Client: Which surface does my nanobody cover on its target, a Roadblock/LAMTOR2 domain-containing protein from Natrialbaceae?

Target sequence: MTDPDSTYGEVVAYARDDLGDDLRAVDYFDSTEYASLYIRDDVAGLYTESEFERMSVERMSNLLNVSFFEGIYDVGDFQYSVRRFDEALLIFIPVSDSSGLVISTEVDLSTSIVRFAEECFDLAQAATE

Starting nanobody: QVQLQESGGGLVQAGGSLRLSCAASGTTVSGKSMGWYRQAPGKQREWVAGIWVVDSTSYADFVKGRFTISRDNAKNTVFLQMNSLKPEDTAVYYCNRVIWRLGGQEQPWGKGTQVTVSS

Modelled complex:
């Protein structure tokens, strides 16, 4: 079993350095576990264990959709997606067929979310080489 | 075979201090997300503090300003310094990786260490 803390530490370090207090959380998930790699103070108390479990199920469902979309659009491999909510951005980065990262940020960033997500994707890819 | 052993608990009067230790074997604590949790009788286990892969720390609101999580990589140990203790802090304290096992698999926990704060 891969140790996500060791594997994705550079993603967390970059995200913390680039976003500072605008970074809310960095999470890893796969079919057997959900791991919090970083959580900001005020976010850490928001969710129960059962809520984390439900989030994992939803995120595994998103992974299944990756293969479906790649088959339809024929524009290459899926890299990441960004979902915008009123109070957070969620960046989804698949790191294997059965695992991924979700990075949560504030909505009004001083930097480009696209550039941030691209760097996180590149670091995640390098971590699995 | 990761094993985590909690120690340092005891009986202390309100306003006092304790330092809990979490000694790890079969893994290293360096560069890992580690947390302290507590469970009072009849209540669910709740997260207390975390130290993340980049050594930043986070705390539950009910302990913020009173508790400090740290680690000593040479001793392969995570600590929880608990100051200004209140009777409400009475619980068994556990350390663990910040991981949730899924699909009904039980997350392994140590025996914990009892903290009792008298009024």
């Amino acid at each position: 079993m891969t140790d996500p803390d060791s594997t994705y530490g550079e993603v967390v370090a970059y995200a913390r350095d680039d976003l500072g207090d605008d970074l809310r959380a960095v999470d890893y998930f796969d079919s057997t576990e959900y791991a919090s790699l970083y959580i900001r103070d005020d976010v850490a108390g928001l969710y129960t264990e059962s809520e984390f479990e439900r989030m994992s199920v939803e995120r595994m469902s998103n992974l299944l959709n990756v293969s479906f979309f790649e088959g339809i659009y024929d524009v290459g491999d899926f890299q990441y997606s960004v979902r915008r909510f009123d109070e957070a951005l969620l960046i989804f980065i698949p790191v294997s067929d059965s695992s991924g990262l979700v990075i949560s940020t504030e909505v009004d960033l001083s930097t480009s979310i696209v550039r941030f997500a691209e760097e996180c994707f590149d670091l995640a890819q390098a971590a699995t080489e | 075979q990761v094993q985590l052993q909690e120690s340092g608990g005891g009986l202390v009067q309100a306003g006092g201090s304790l330092r809990l230790s979490c000694a790890a074997s079969g893994t290293t604590v360096s560069g890992k997300s580690m947390g302290w949790y507590r469970q009072a009788p009849g209540k669910q286990r709740e997260w207390v503090a975390g130290i993340w892969v980049v050594d930043s720390t986070s705390y539950a609101d009910f302990v913020k300003g009173r508790f400090t999580i740290s680690r000593d990589n040479a001793k392969n140990t995570v600590f929880l310094q608990m100051n200004s203790l209140k009777p409400e802090d009475t619980a068994v304290y556990y350390c663990n990786r910040v991981i949730w096992r899924l699909g009904g698999q039980e997350q392994p926990w140590g025996k914990g260490t009892q903290v009792t704060v008298s009024s």

Consultant: It covers an acid-rich surface comprising the N-terminal region, the strand around Tyr34 to Ile39, the following loop and neighbouring helices. Every structure and outcome here is computed, with no binding measurements behind it. Numbering is sequential along each chain, without an antibody scheme. Each candidate carries mutations in the nanobody and is compared with the template, the best design so far.

Client: What's the effect on binding of p.Trp52Phe in CDR2 with p.Val98Ile in CDR3?

Consultant: Neutral, by prediction. Phe52 still lies against target Leu37, Tyr38 and Ile39, but lacks tryptophan's hydrogen bond to the Ile39 backbone. Ile98 keeps valine's contacts with target Ser36. The pair seems tolerated, and the template stays.

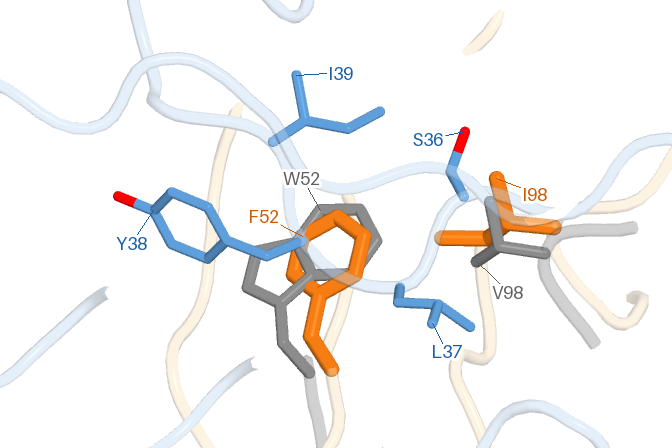
p.Trp52Phe and p.Val98Ile beside target Ser36 to Ile39, with old side chains gray, new ones orange and target residues blue. Each close-up shows one of several predicted models, with close polar atoms joined by dashes; the text follows the consensus of the predictions, so the two can differ.

Client: Which way does binding move with p.Ile99His, in CDR3?

Consultant: Downward: predicted binding deteriorates. Ile99 rests against target Glu33 and Ala35, whereas the histidine candidate has no dependable pose. In this template, the polar ring apparently fails to replace that packing.

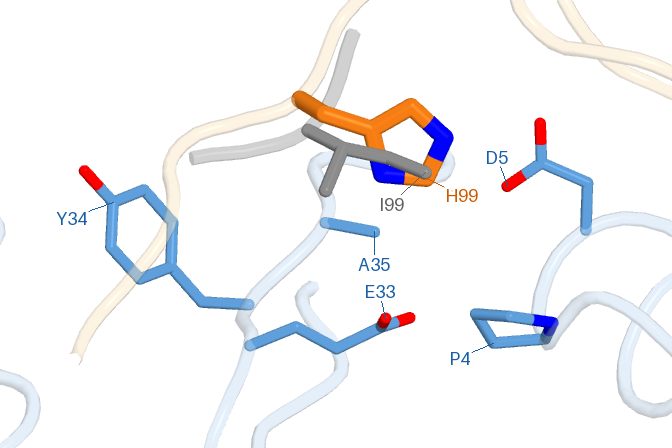
p.Ile99His near target Pro4, Asp5, Glu33 and Ala35.

Client: Is binding enhanced by p.Leu102Glu, further along CDR3?

Consultant: No, it is predicted to diminish. Leu102 pairs its backbone with target Thr32 and nestles against Thr32 and Glu33. Glutamate yields no reliable placement, perhaps because it trades hydrophobic contact for negative charge on an acidic surface.

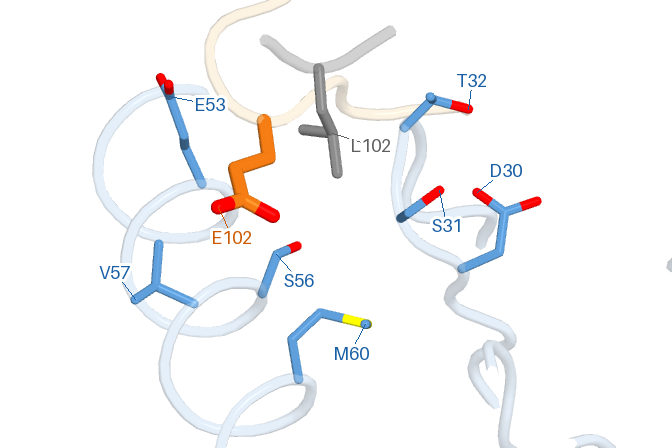
p.Leu102Glu near target Asp30, Thr32, Glu53 and Ser56.

Client: Briefly, how does p.Arg97Met in CDR3 change binding?

Consultant: It severely erodes predicted binding. Arg97 forms salt bridges with target Asp3 and Asp5. Methionine is long but uncharged, so it cannot make them, and no convincing pose emerges.

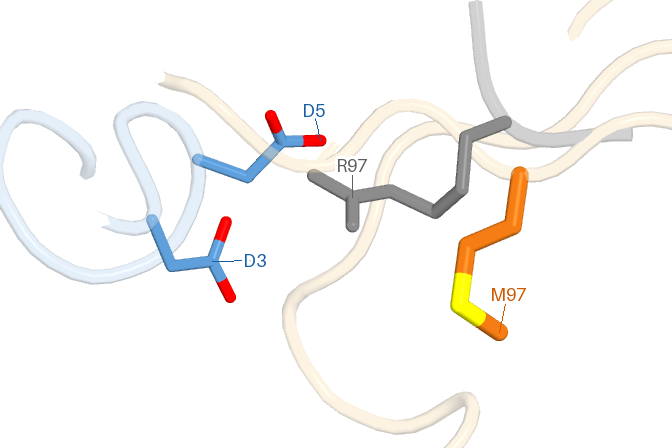
p.Arg97Met laid onto the template's pose, beside target Asp3 and Asp5.

Client: Would p.Arg97Ala be preferred over the template?

Consultant: No, the template is predicted to bind far better. Alanine also forfeits the salt bridges and leaves the pose uncertain. With long and short neutral replacements faring alike, arginine's charged tip is probably what counts.

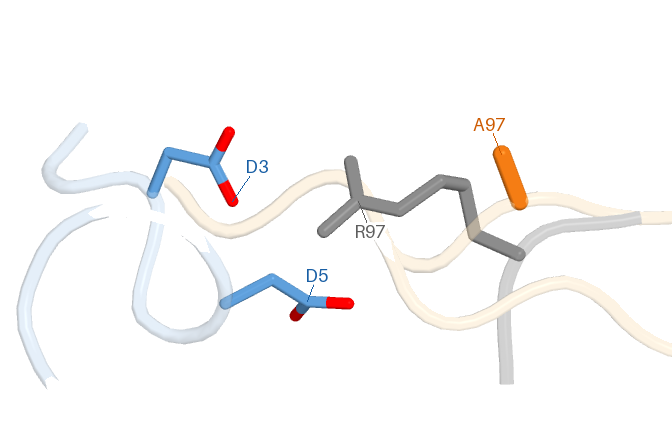
p.Arg97Ala laid onto the template's pose, beside target Asp3 and Asp5.

Client: What's the likely effect of p.Gly103His, in CDR3?

Consultant: Likely no real change. Gly103 has no consistent contact with the target, and histidine only grazes target Ser31. There seems to be room but little to grip, so the template stays.

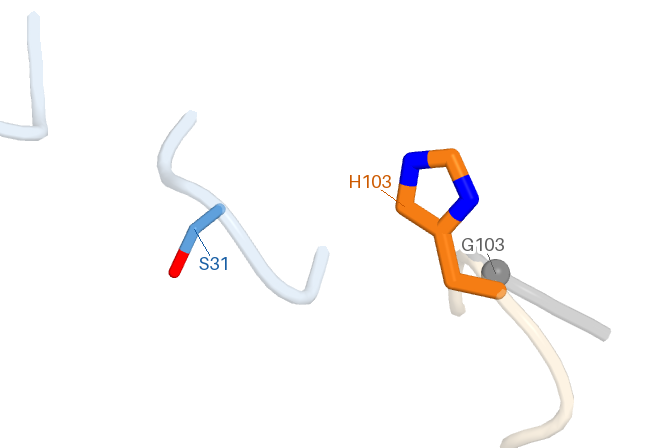
p.Gly103His beside target Ser31.

Client: What does p.Val98Asn do for binding?

Consultant: The predicted effect is positive. Asn98 keeps the backbone hydrogen bond with target Ser36 but gives up valine's packing there. Elsewhere, the nanobody's Gly103 backbone gains a hydrogen bond to target Glu53, while its Lys64 loses packing against target Asp41. The local contacts don't explain the gain, though CDR3 may settle differently. This candidate becomes the template.

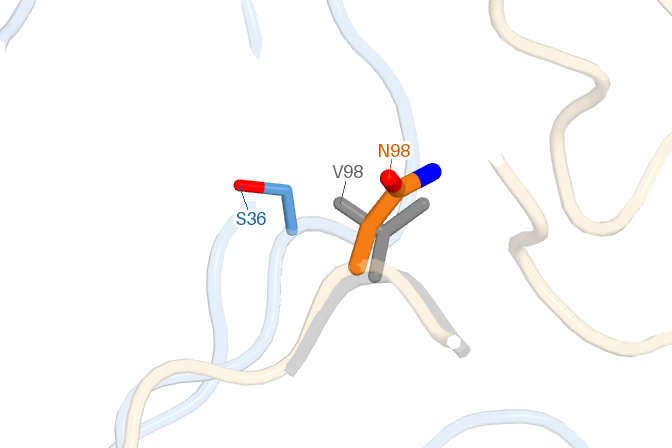
p.Val98Asn beside target Ser36.

Client: In which direction does p.Leu102Arg take binding?

Consultant: Downward, in the prediction. Leu102 now touches target Thr32, Glu33, Tyr34, Glu53 and Ser56. Arginine keeps the contacts with Thr32 and Ser56 but drops the rest. A new hydrogen bond to the target's Ser31 backbone and a salt bridge from neighbouring Arg101 to target Glu33 apparently don't compensate. Since either charge does worse, leucine's hydrophobic fit seems to matter.

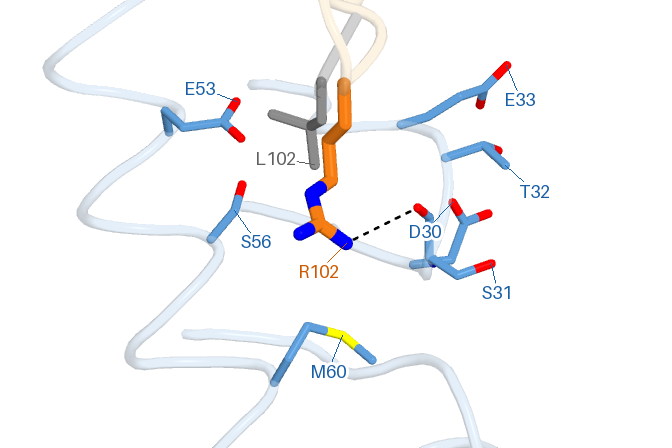
p.Leu102Arg near target Ser31, Thr32, Glu33, Glu53 and Ser56.

Client: Does p.Gly31Leu in CDR1 enhance binding?

Consultant: No, predicted binding is greatly diminished. Gly31 only brushes target Asp5, yet leucine leaves no trustworthy pose. So light a contact doesn't explain the loss; the loop may need glycine's small size or backbone freedom.

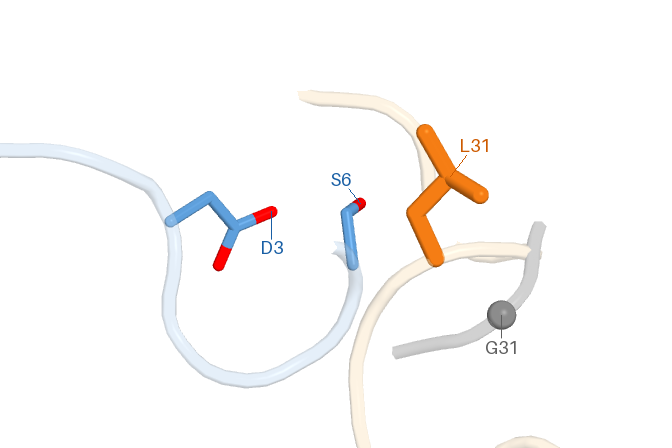
p.Gly31Leu laid onto the template's pose, near target Asp3 and Ser6.

Client: What does p.Val53Phe in CDR2 do?

Consultant: It sharply erodes predicted binding. Val53 tucks against target Asp5, Val12 and Leu37, and pairs its backbone with Leu37. With phenylalanine the pose is unresolved, plausibly because the ring is too large for that niche.

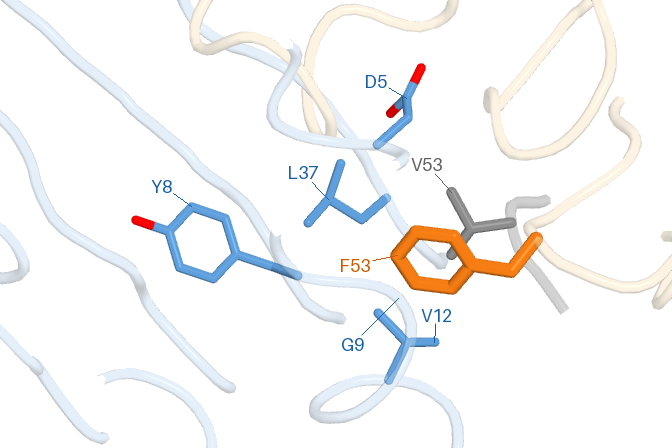
p.Val53Phe laid onto the template's pose, among target Asp5, Tyr8, Gly9, Val12 and Leu37.

Client: Would you choose p.Lys32Asn, in CDR1, over the template?

Consultant: No, the template is expected to bind much better. Lys32 makes a salt bridge with target Asp3 and leans on Asp5. Asparagine gives no secure pose, probably for want of lysine's reach and charge.

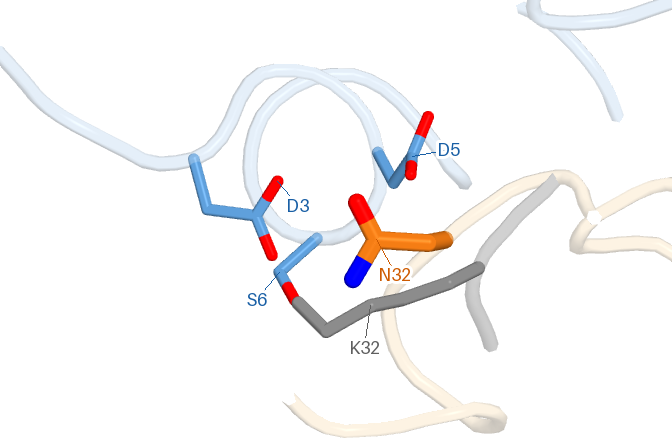
p.Lys32Asn laid onto the template's pose, near target Asp3, Asp5 and Ser6.

Client: What's likely to follow from p.Trp52Lys?

Consultant: Likely a large loss in binding. Trp52 spreads across target Ser36 to Ile39 and hydrogen-bonds to the Ile39 backbone, while the lysine candidate cannot be placed reliably. Phenylalanine is tolerated in the earlier pair, so a broad aromatic face seems the main requirement.

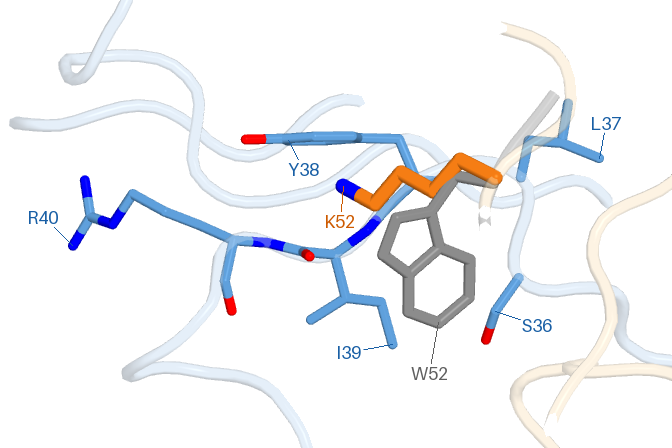
p.Trp52Lys laid onto the template's pose, along target Ser36 to Arg40.

Client: A verdict on p.Ser33Val in CDR1 together with p.Asn98His?

Consultant: Negative, and strongly so in the prediction. Ser33 hydrogen-bonds through its backbone to target Asp5, and also bonds to the backbones of target Ser36 and Leu37. Asn98 pairs with Ser36 too. The candidate has no credible pose. Valine lacks serine's hydroxyl and histidine adds bulk, but their effects can't be separated.

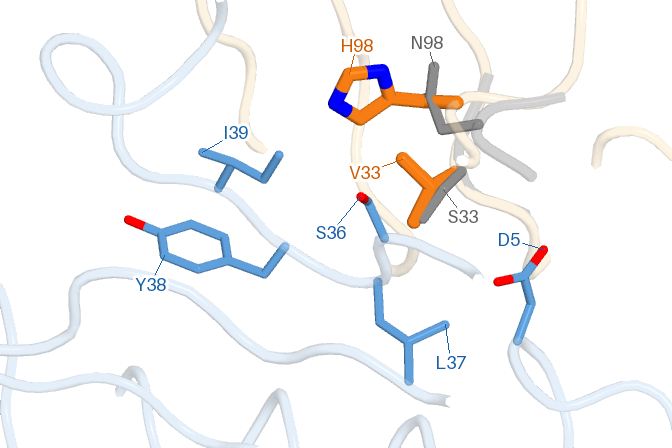
p.Ser33Val and p.Asn98His laid onto the template's pose, near target Asp5 and Ser36 to Ile39.

Client: Which way does binding go with p.Ser33Asn?

Consultant: Downward: modelled binding deteriorates. Asn33 engages target Asp5 more closely and keeps the bond to Leu37, but loses the one to Ser36, and the pose shifts. The nanobody's Gly31 gains a backbone bond with target Ser6, and its Trp100 gains contacts with target Ser36 and Ile39. However, its Trp52 loses the hydrogen bond to Ile39, and its Lys32 and Trp47 lose packing against target Asp5 and Ala44, respectively. Serine's compact hydroxyl seems to fit best.

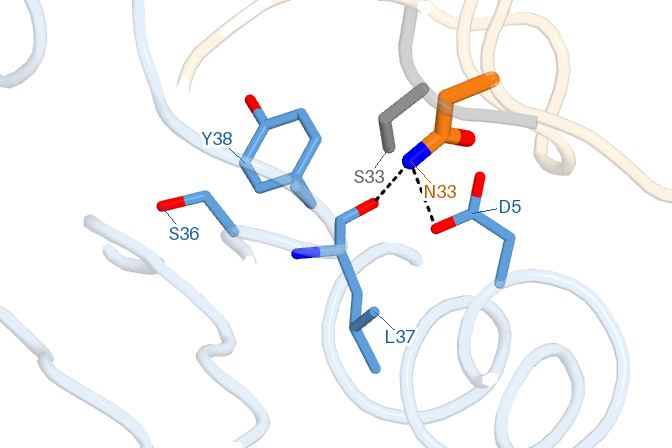
p.Ser33Asn near target Asp5, Ser36, Leu37 and Tyr38.

Client: Is binding enhanced by p.Ile99His on the current template?

Consultant: Yes, greatly enhanced in the prediction. Where isoleucine only rests against target Glu33 and Ala35, histidine contacts Pro4 and Ala35 and hydrogen-bonds to Asp5 and Glu33. Its ring nitrogens suit those carboxylates, although the nanobody's Leu102 loses touch with target Glu53. Only Asn98 distinguishes this from the earlier histidine candidate, so the benefit depends on that neighbour, perhaps through loop positioning. This is the new template.

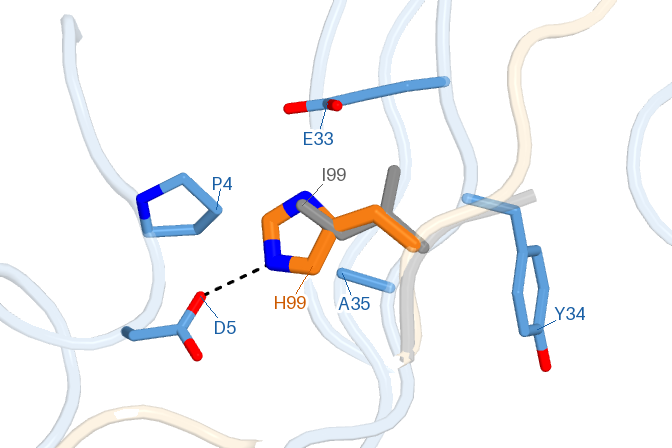
p.Ile99His near target Pro4, Asp5, Glu33 and Ala35.

Client: Briefly, how do p.Val54Leu and p.Thr57Val, both in CDR2, change binding?

Consultant: They erode predicted binding. Leu54 meets target Val12 and Ala13 as valine does, and position 57 still only skims target Asp41. The nanobody's Trp109 gains a hydrogen bond to target Glu49, but its Val53 loses contact with target Val12. Leucine may nudge its neighbour away, though neither mutation is isolated.

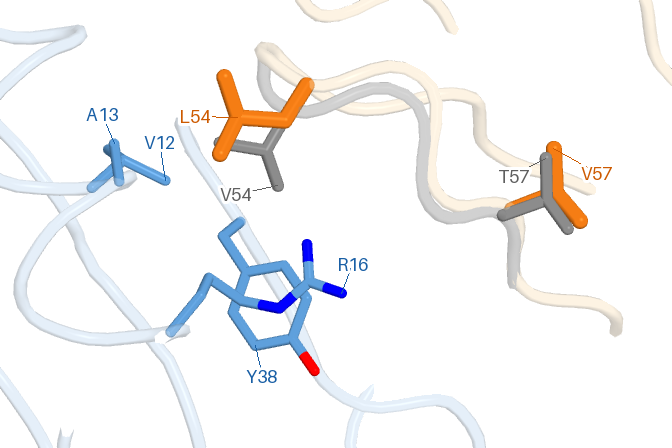
p.Val54Leu and p.Thr57Val with target Val12, Ala13, Arg16 and Tyr38.

Client: Would p.Ser56Asp with p.Tyr59His, also in CDR2, be preferred over the template?

Consultant: Yes, it is predicted to bind better. Ser56 hardly reaches target Tyr38, whereas Asp56 sits against Tyr38 and Arg16 and forms a salt bridge with Arg16, a positive spot on this acidic surface. His59 keeps tyrosine's backbone hydrogen bond to target Asp41. The salt bridge is a plausible explanation, but the gain belongs to the pair, which is carried forward.

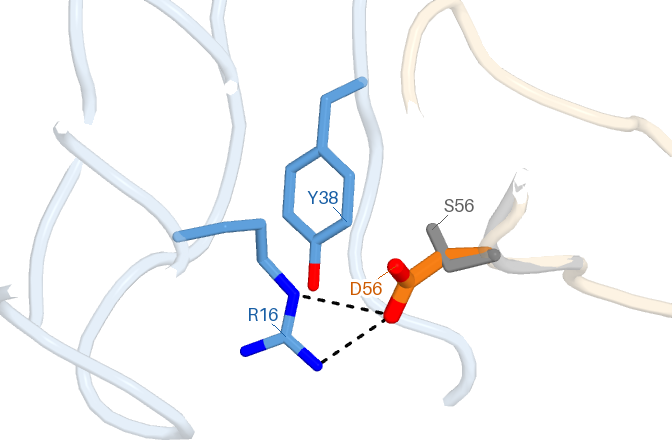
p.Ser56Asp beside target Arg16 and Tyr38.

Client: Which design is best overall?

Consultant: That last candidate, which combines p.Ser56Asp, p.Tyr59His, p.Val98Asn and p.Ile99His. It is predicted to bind far better than the starting nanobody, with a confidently modelled interface.

Final nanobody: QVQLQESGGGLVQAGGSLRLSCAASGTTVSGKSMGWYRQAPGKQREWVAGIWVVDDTSHADFVKGRFTISRDNAKNTVFLQMNSLKPEDTAVYYCNRNHWRLGGQEQPWGKGTQVTVSS

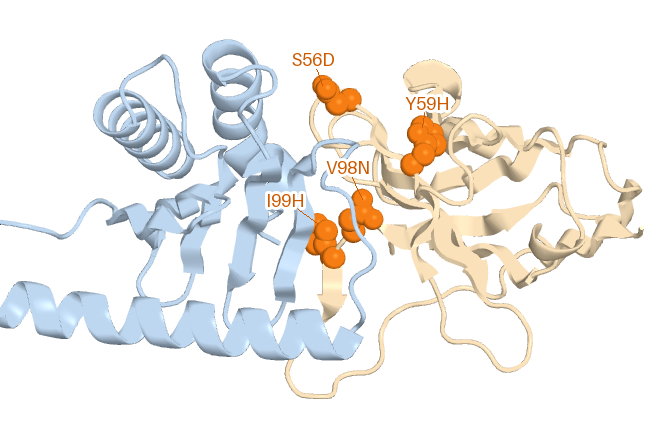
The final complex, with the target pale blue, the nanobody pale orange and side chains that differ from the start as orange spheres.

Client: So what does this target want from a binder?

Consultant: The predictions favor backbone pairing along the target's Thr32 to Leu37 stretch, supplied by nanobody positions 53, 98, 100 and 102. Around target Asp3 and Asp5, they favor positive or hydrogen-bonding side chains: Arg97, Lys32 (although its salt bridge is absent from the final model) and His99, provided Asn98 accompanies it.

On the nanobody, they also favor an aromatic at 52, compact valines at 53 and 54, leucine at 102, serine at 33 and glycine at 31. Asp56 facing target Arg16 looks useful, though it is assessed only with His59. They disfavor neutralizing 97 or 32, enlarging 31, 33 or 53, and placing lysine at 52 or either charge at 102. Charge appears to help where it meets a specific partner without sacrificing close packing.